The starting design was a nanobody of 118 residues, modelled against EutR, an HTH-type DNA-binding transcriptional activator from Gammaproteobacteria. It lay across a largely helical surface, using its three CDR loops and part of its framework. All structures and binding outcomes here were computed, with no affinity measurements behind them.

Target sequence: MLAMGTMLEEAQPMVSAESVSHQSYRRLLAQAREYVLENSAEPLTVLDLCQQLYVSRRTLQNAFHAILGIGPNAWLKRIRLNAVRRELISPWSERETVKEAAMQWGFWHLGQFATDYQQLFAEKPSMTLHHRLRQWV

Starting nanobody sequence: QVQLVESGGGLVQPGGSLRLSCAASGFTFTDYAMNWYRQVPGQGLEWVTSISYDGSASYADSVKGRFTVSRDNPKSTVSLQMNSLKPEDTGVYYCMAIDVLNVDREHWGQGTQVTVSS

The two are predicted to dock like this:
Amino acid sequence: MLAMGTMLEEAQPMVSAESVSHQSYRRLLAQAREYVLENSAEPLTVLDLCQQLYVSRRTLQNAFHAILGIGPNAWLKRIRLNAVRRELISPWSERETVKEAAMQWGFWHLGQFATDYQQLFAEKPSMTLHHRLRQWV
Amino acid sequence: QVQLVESGGGLVQPGGSLRLSCAASGFTFTDYAMNWYRQVPGQGLEWVTSISYDGSASYADSVKGRFTVSRDNPKSTVSLQMNSLKPEDTGVYYCMAIDVLNVDREHWGQGTQVTVSS
């Protein structure tokens, strides 16, 4: 039985130079994710990632673009947007406004934040908060 | 049930064009970066291109300027326009989805054959 799709999902070939570089990039991204999760209480910068992972900014940018099609700055922004959304959904959050939640995660230009949030989640941040207030029973 | 289904492969002469498509289902499409890989006969899997949820894309040097990736988020599809095809572009082309926030989570299609030959 030839199950090429199944085999490729579990055992990716490593014979080409680009495939080897790609695997190294995926490991670097996995390390970046672990670091962000371990430090999820505060917004991190690209410099923080470079210092923690012992890589140049160029290497980090190459890895993120090759695997995810975006740079590390855009990736960190997406992480911060998800963190804001988790706060807006949580009934236990101390943040009672969109502004408070956004500023906690380093978004000081609220117009741009709202645009970026809606692009990612297809929902305005004010509507996410509104749904939280409706979910209590 | 996560599914990625590639289509559009075939036989084409050198210098010709093909357009590959990948239809995705069973996951939130915008949570994923979409990728094209190819398996060249006698070689391993080679990365071709990646595209993020907002349309930002990157390309392997070997295809830059000839291939264009795009995605249609409402339709959950990604496309690869391949122009100026060369015999070395011959291979099985796979669509791959990787979760942007959980990069260990990936899904692969079954592949579509592209043959560039006189």

Residues are numbered sequentially along each chain, not by an antibody scheme. In CDR1, Asp31 formed a salt bridge with the target's Arg78. In CDR2, Tyr53 rested against that arginine, while Ser50 and Ser58 hydrogen-bonded to the target backbone at Ala66 and His65, respectively. CDR3 laid Val100, Leu101 and Val103 on a mostly hydrophobic patch that included the target's Leu29, Leu68 and Ile79, and its Glu106 paired with the target's Arg26. Framework residues Tyr37 and Trp47 leaned on the target's His22.

The first trial made the edit I98V in CDR3, and the binder was predicted to bind about as well as before. Ile98 had only grazed the target's Ile67 and Leu68, and valine grazed Arg26 and Leu68. So light a contact apparently could spare a methylene group. The starting design stayed in place.

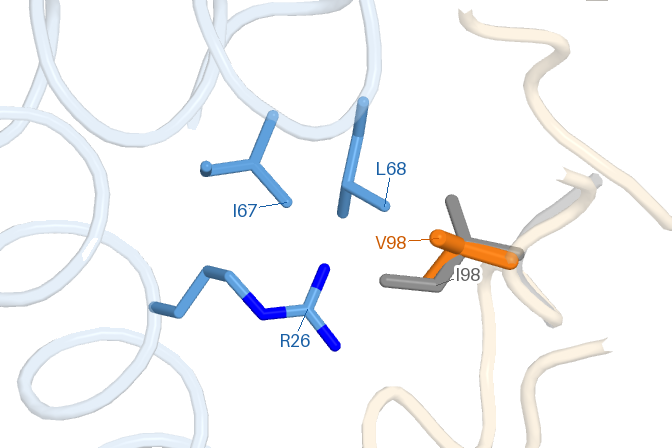
I98V near the target's Arg26, Ile67 and Leu68, with the old side chain gray, the new one orange and target residues blue. The close-ups each come from a single predicted structure, whose polar contacts are dashed; the description keeps to bonds found in a majority of the models.

Once S52H was introduced in CDR2, the predicted interaction weakened. Histidine kept the serine's contact with the target's Ile70 and added a hydrogen bond to Arg78. These contacts did not explain the decline, but they showed that an extra hydrogen bond need not improve a design. The edit was dropped.

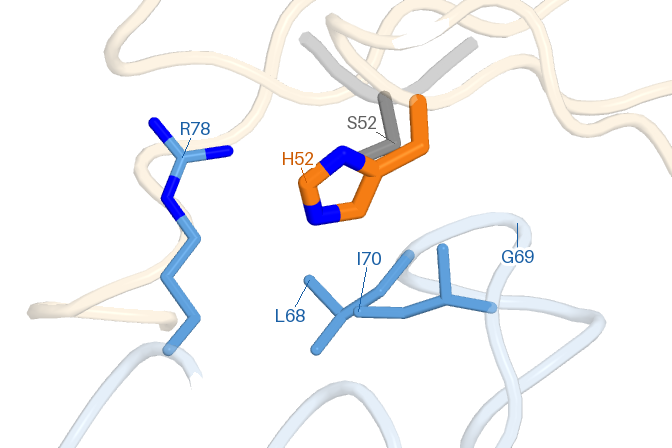
S52H with the target's Leu68, Gly69, Ile70 and Arg78.

The next edit was I98G, and its computed effect was a far looser hold on the target. No reliable bound arrangement emerged, so the edit was discarded. Although Ile98 made little contact, a branched side chain there may have supported the base of CDR3, something valine could do and flexible glycine could not.

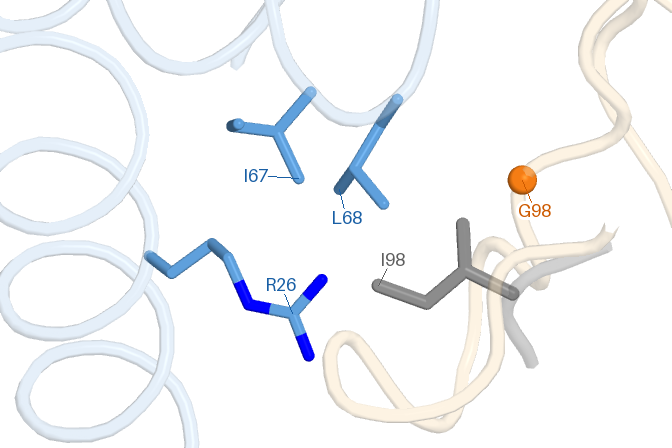
I98G near the target's Arg26, Ile67 and Leu68.

The D31I form was predicted to grip the target about as tightly as the starting design. This CDR1 position traded its salt bridge with the target's Arg78 for hydrophobic contact with Leu120 and Phe121. Meanwhile, the binder's Asp54 took up a salt bridge with Arg78 and its Tyr53 hydrogen-bonded to it, which may have offset the loss. The edit was not kept.

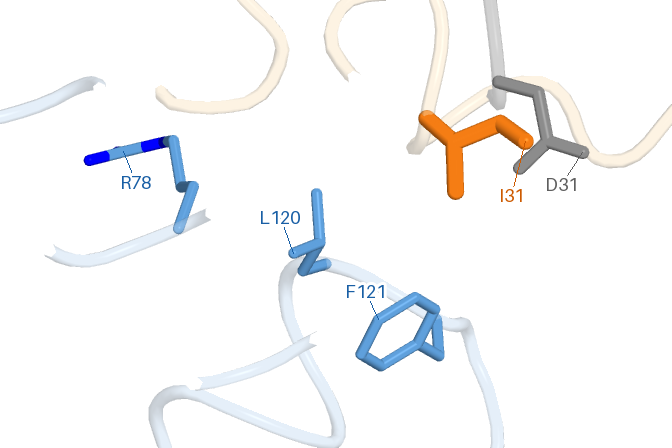
D31I with the target's Arg78, Leu120 and Phe121.

With S58L in CDR2, the binder ended up with far worse predicted binding. Ser58 had touched the target's His65 and hydrogen-bonded to its backbone, whereas the leucine variant could not be placed with confidence. Leucine has no polar side-chain group to make such a bond, a plausible reason for the setback. Serine stayed.

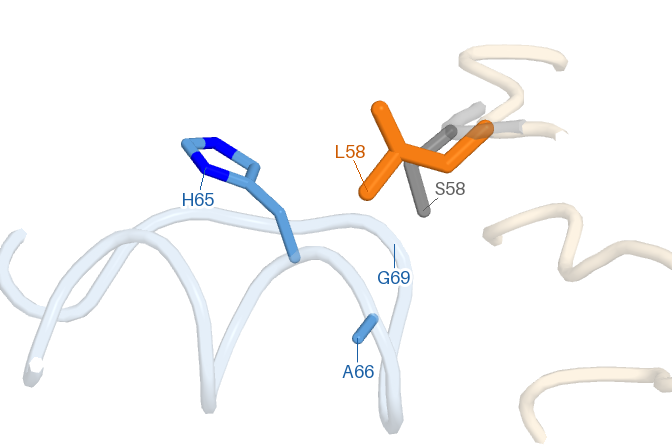
S58L beside the target's His65, Ala66 and Gly69.

After S52W, the modelled interaction persisted at about the same strength. The binder shifted, and in place of the serine's contact with Ile70, tryptophan lay along the target from Ala66 to Gly69 and hydrogen-bonded to the backbone of Ile67. The salt bridge between the binder's Asp31 and the target's Arg78 disappeared as framework contacts rearranged. Gains and losses seemed to cancel, and the edit was set aside. Since this larger ring was tolerated, bulk alone could not explain the histidine result.

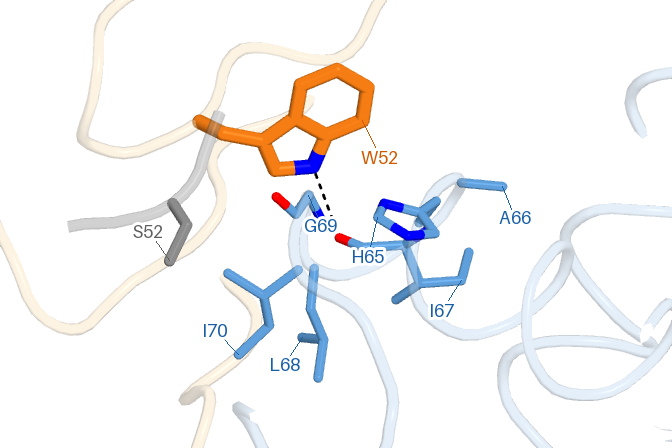
S52W with the target stretch from His65 to Ile70.

The edit N102V, in CDR3, left the predicted hold far looser and was rejected. Asn102 had rested against the target's Arg33, and with valine no dependable complex was obtained. A polar amide may suit that charged neighbor better, or the loop may need a backbone shape that asparagine adopts more readily than β-branched valine.

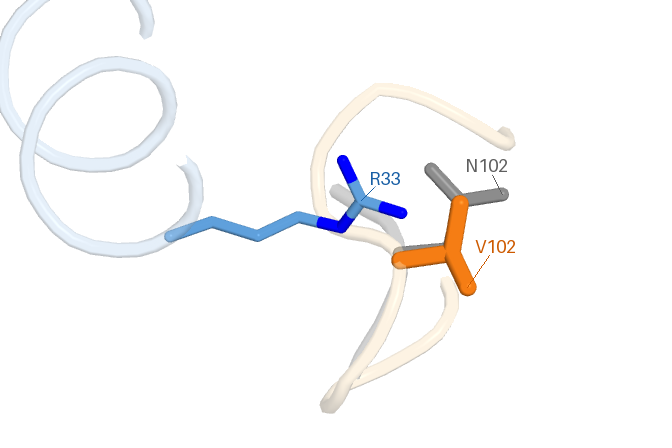
N102V beside the target's Arg33.

The V103F form was expected to grip about as tightly as the starting design. Phenylalanine kept the valine's contacts with the target's Leu29, Ala30 and Leu68, reached Trp75 and made a backbone hydrogen bond to Arg26. However, the binder's Asn102 lost touch with the target's Arg33. The patch evidently had room for a nonpolar ring but offered no net reward, and valine remained.

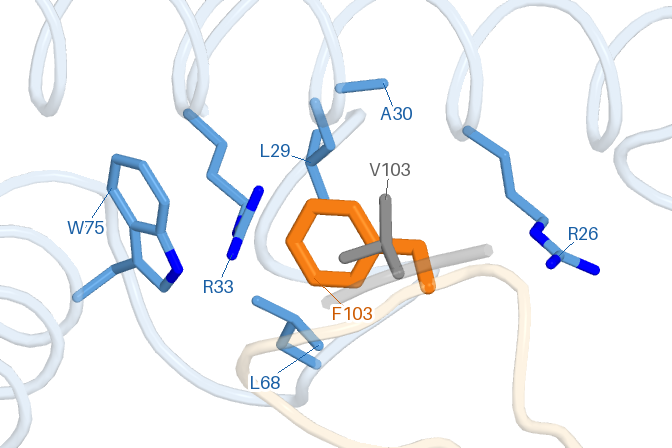
V103F among the target's Arg26, Leu29, Ala30, Arg33, Leu68 and Trp75.

As for S58Y, the binder ended up with better predicted binding. Like serine, tyrosine touched and hydrogen-bonded to the target's His65, but it also extended over Gly69. Glycine leaves the backbone exposed for a flat ring to lie on, so tyrosine probably gained by combining broader packing with a hydroxyl group, both of which leucine lacked. The binder's Ser50 also gained a hydrogen bond to the backbone of the target's His65. This variant became the best design so far.

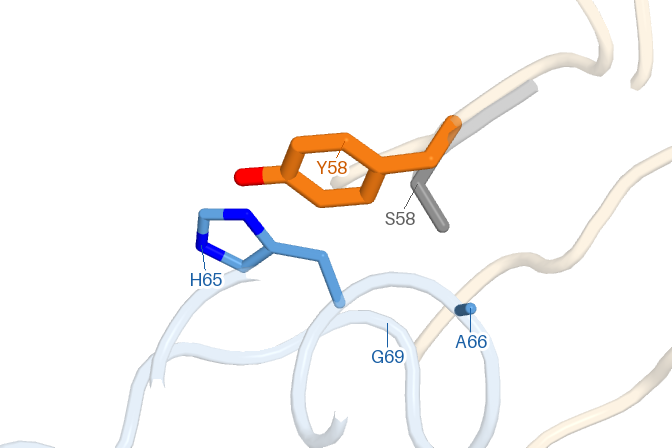
S58Y with the target's His65, Ala66 and Gly69.

When L101Y was added to that design, the predicted interaction was essentially unaltered. Tyrosine preserved this CDR3 position's backbone hydrogen bond to the target's Arg33 and its packing against Arg78, Ile79 and Asn82, and added a hydrogen bond to Arg78. Elsewhere the framework gained contacts, while the binder's Ser50 lost its bond to the target's His65. The edit was not carried forward.

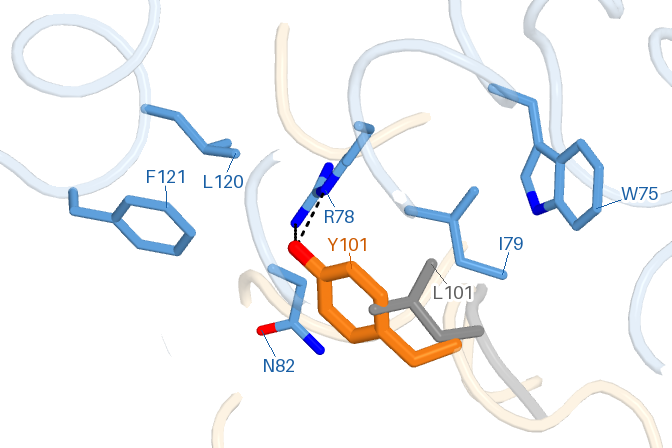
L101Y among the target's Trp75, Arg78, Ile79, Asn82, Leu120 and Phe121.

I98V was then tried with Tyr58 present, and the computed hold was neither appreciably tighter nor looser. Isoleucine had lain against the target's Ile67, and valine met both Ile67 and Leu68. Again the two branched hydrophobic residues seemed interchangeable, and isoleucine was retained.

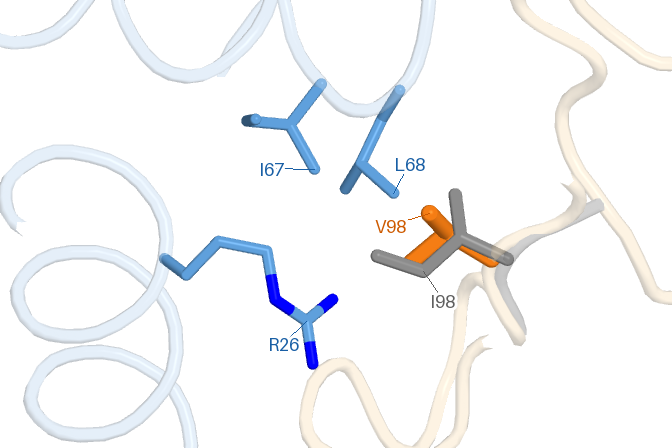
I98V with the target's Arg26, Ile67 and Leu68.

The Y58R form was predicted to grip far less tightly than the best design so far. It yielded no trustworthy pose to compare with the tyrosine's fit over the target's His65 and Gly69. Arginine is long and can donate hydrogen bonds, but a flexible, charged chain was presumably a poor substitute for a rigid, neutral ring. Tyrosine stayed.

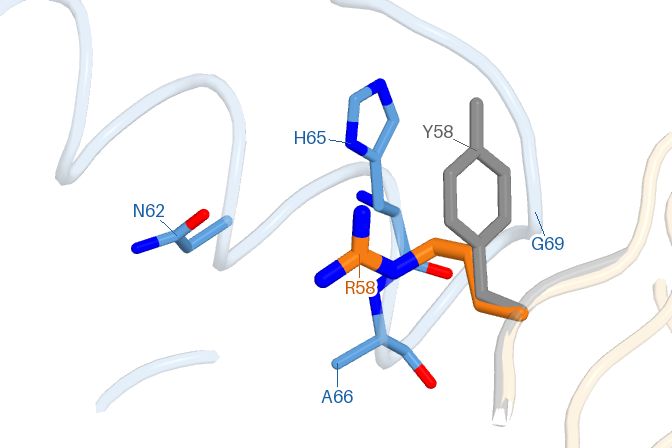
Y58R laid onto the earlier design's pose, near the target's Asn62, His65, Ala66 and Gly69.

With V103Y, modelled binding came out far worse. Tyrosine kept the contacts with the target's Leu29, Ala30 and Leu68, touched Arg33 and hydrogen-bonded to Trp75, but the binder moved from its former position. Phenylalanine had been tolerated, albeit before Tyr58 was introduced, so suspicion fell on the hydroxyl. Fitting a polar group into this hydrophobic patch may have cost more than its hydrogen bond returned. The edit was abandoned.

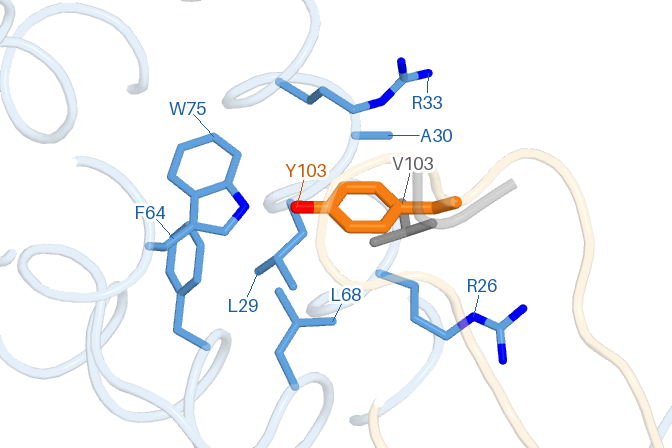
V103Y among the target's Arg26, Leu29, Ala30, Arg33, Phe64, Leu68 and Trp75.

Once Y53E was introduced in CDR2, the predicted interaction strengthened. Tyr53 had lain against the target's Arg78, whereas glutamate only brushed it and formed no salt bridge, so direct contacts did not account for the gain. A negative charge near the arginine may have helped at a distance, or removing the ring may have relieved crowding. The best design so far now carried S58Y and Y53E.

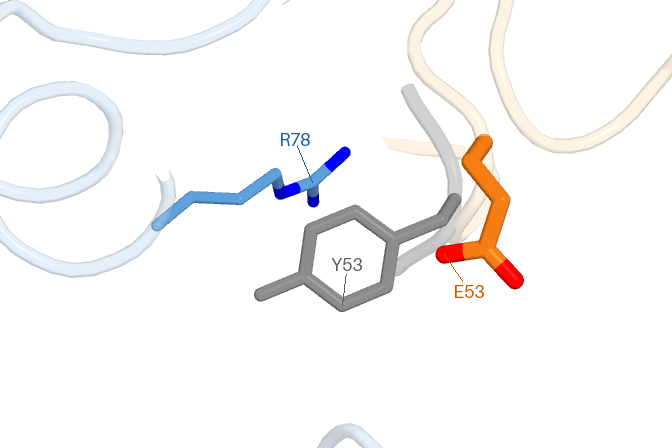
Y53E beside the target's Arg78.

The edit L101H made the computed hold far looser and was not kept. Leucine had nestled against the target's Arg78, Ile79 and Asn82, but the histidine variant found no convincing placement. Given that tyrosine had been tolerated, a ring as such was unlikely to be the problem. The smaller, more polar imidazole may have offered too little hydrophobic surface to the target's Ile79.

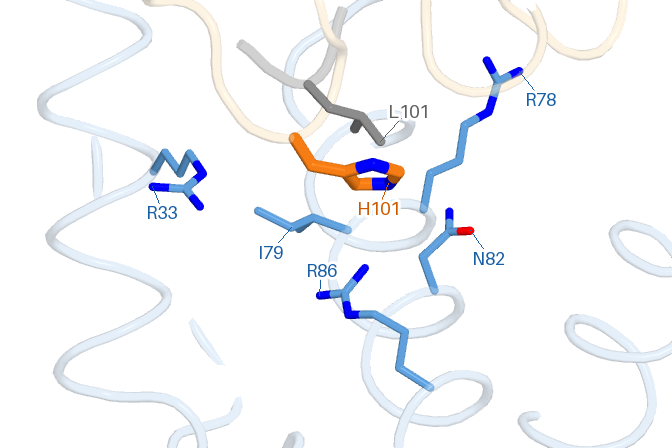
L101H near the target's Arg33, Arg78, Ile79, Asn82 and Arg86.

The Y58S form, which restored the original serine while keeping Glu53, was predicted to grip far less tightly. Serine still touched and hydrogen-bonded to the target's His65, but neither it nor the binder's Ser52 now reached Gly69. A new salt bridge between the binder's Asp54 and the target's Arg78 did not compensate. The comparison suggested that covering Gly69 was much of the tyrosine's value, and Tyr58 was retained.

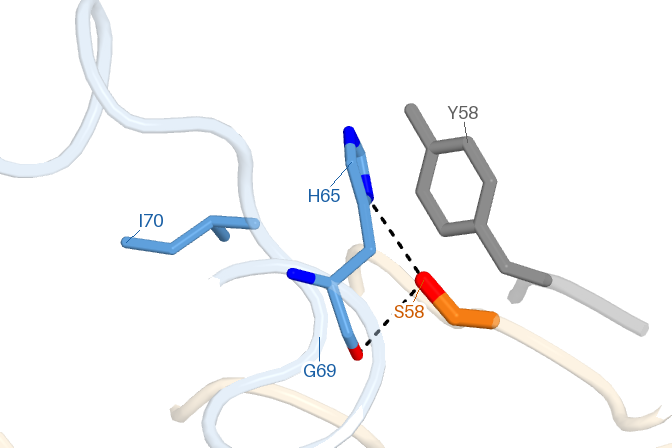
Y58S with the target's His65, Gly69 and Ile70.

As for L101Y, now tried alongside Glu53 and Tyr58, the binder ended up with better predicted binding. Tyrosine kept the leucine's contacts with the target's Arg33, Arg78, Ile79 and Asn82 and also reached Phe121. Salt bridges appeared from the binder's Asp31 to the target's Arg85 and from its Asp54 to the target's Arg78. The earlier L101Y trial had differed only in having Tyr53, so the benefit appeared to depend on Y53E, perhaps because that edit freed space around the target's Arg78. This variant became the best design so far.

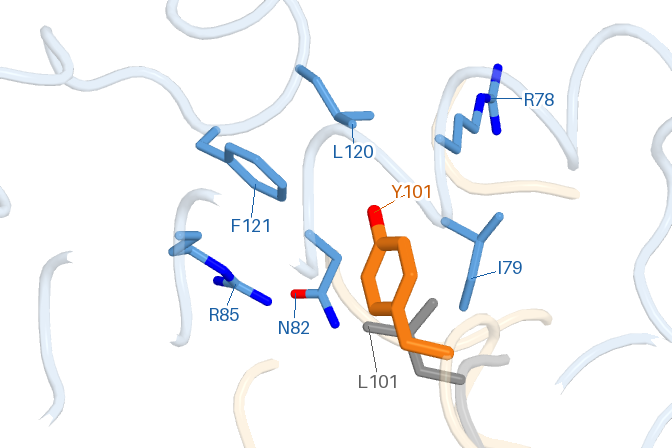
L101Y among the target's Arg78, Ile79, Asn82, Arg85, Leu120 and Phe121.

When Y58S was introduced into this design, the predicted interaction weakened. Serine touched the target's His65 and hydrogen-bonded to its backbone but again fell short of Gly69. The binder's Asp31 also lost its salt bridge with the target's Arg85. The penalty was smaller than before, possibly because Tyr101 steadied another part of the interface, but the reversion was again rejected.

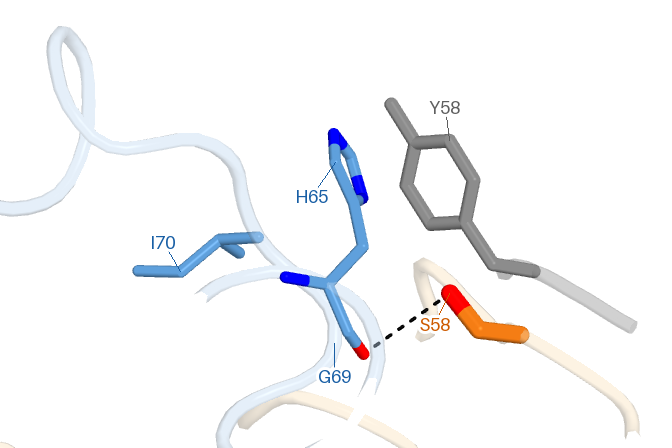
Y58S beside the target's His65, Gly69 and Ile70.

The best design overall carried Y53E, S58Y and L101Y. It was predicted to bind far better than the starting nanobody, and its interface was modelled with confidence.

Final nanobody sequence: QVQLVESGGGLVQPGGSLRLSCAASGFTFTDYAMNWYRQVPGQGLEWVTSISEDGSAYYADSVKGRFTVSRDNPKSTVSLQMNSLKPEDTGVYYCMAIDVYNVDREHWGQGTQVTVSS

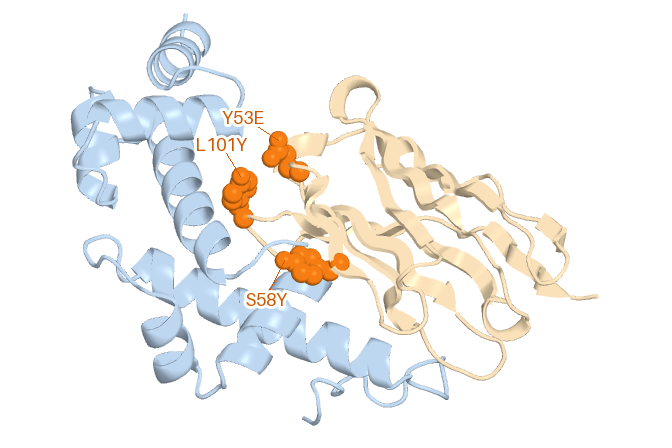
The whole final complex, with the target pale blue, the binder pale orange and side chains that differ from the start shown as orange spheres.

Taken together, the predictions favored tyrosine at binder position 58, where it could hydrogen-bond to the target's His65 and cover Gly69. They favored another tyrosine at 101, against the target's Arg78, Ile79, Asn82 and Phe121, though it outdid leucine only with glutamate at 53. On the hydrophobic surface around the target's Leu29, Ile67 and Leu68, they favored nonpolar side chains: isoleucine or valine at binder position 98, and valine or phenylalanine at 103.

Around these anchors, the binder's Asp31, Asp54 and Glu106 paired with the target's Arg85, Arg78 and Arg26, respectively, although the starting design had tolerated losing Asp31. The binder's Tyr37, Trp47 and Val100 met the target's His22, Ala66 and Leu68 in both the starting and final models, but were never varied.

The predictions argued against glycine at binder position 98, histidine at 52 or 101, valine at 102, tyrosine at 103, and leucine, arginine or a return to serine at 58. A new hydrogen bond was by itself a poor guide. The models favored aromatic rings that extended existing packing, nonpolar residues on the hydrophobic patch and acidic groups near the target's arginines.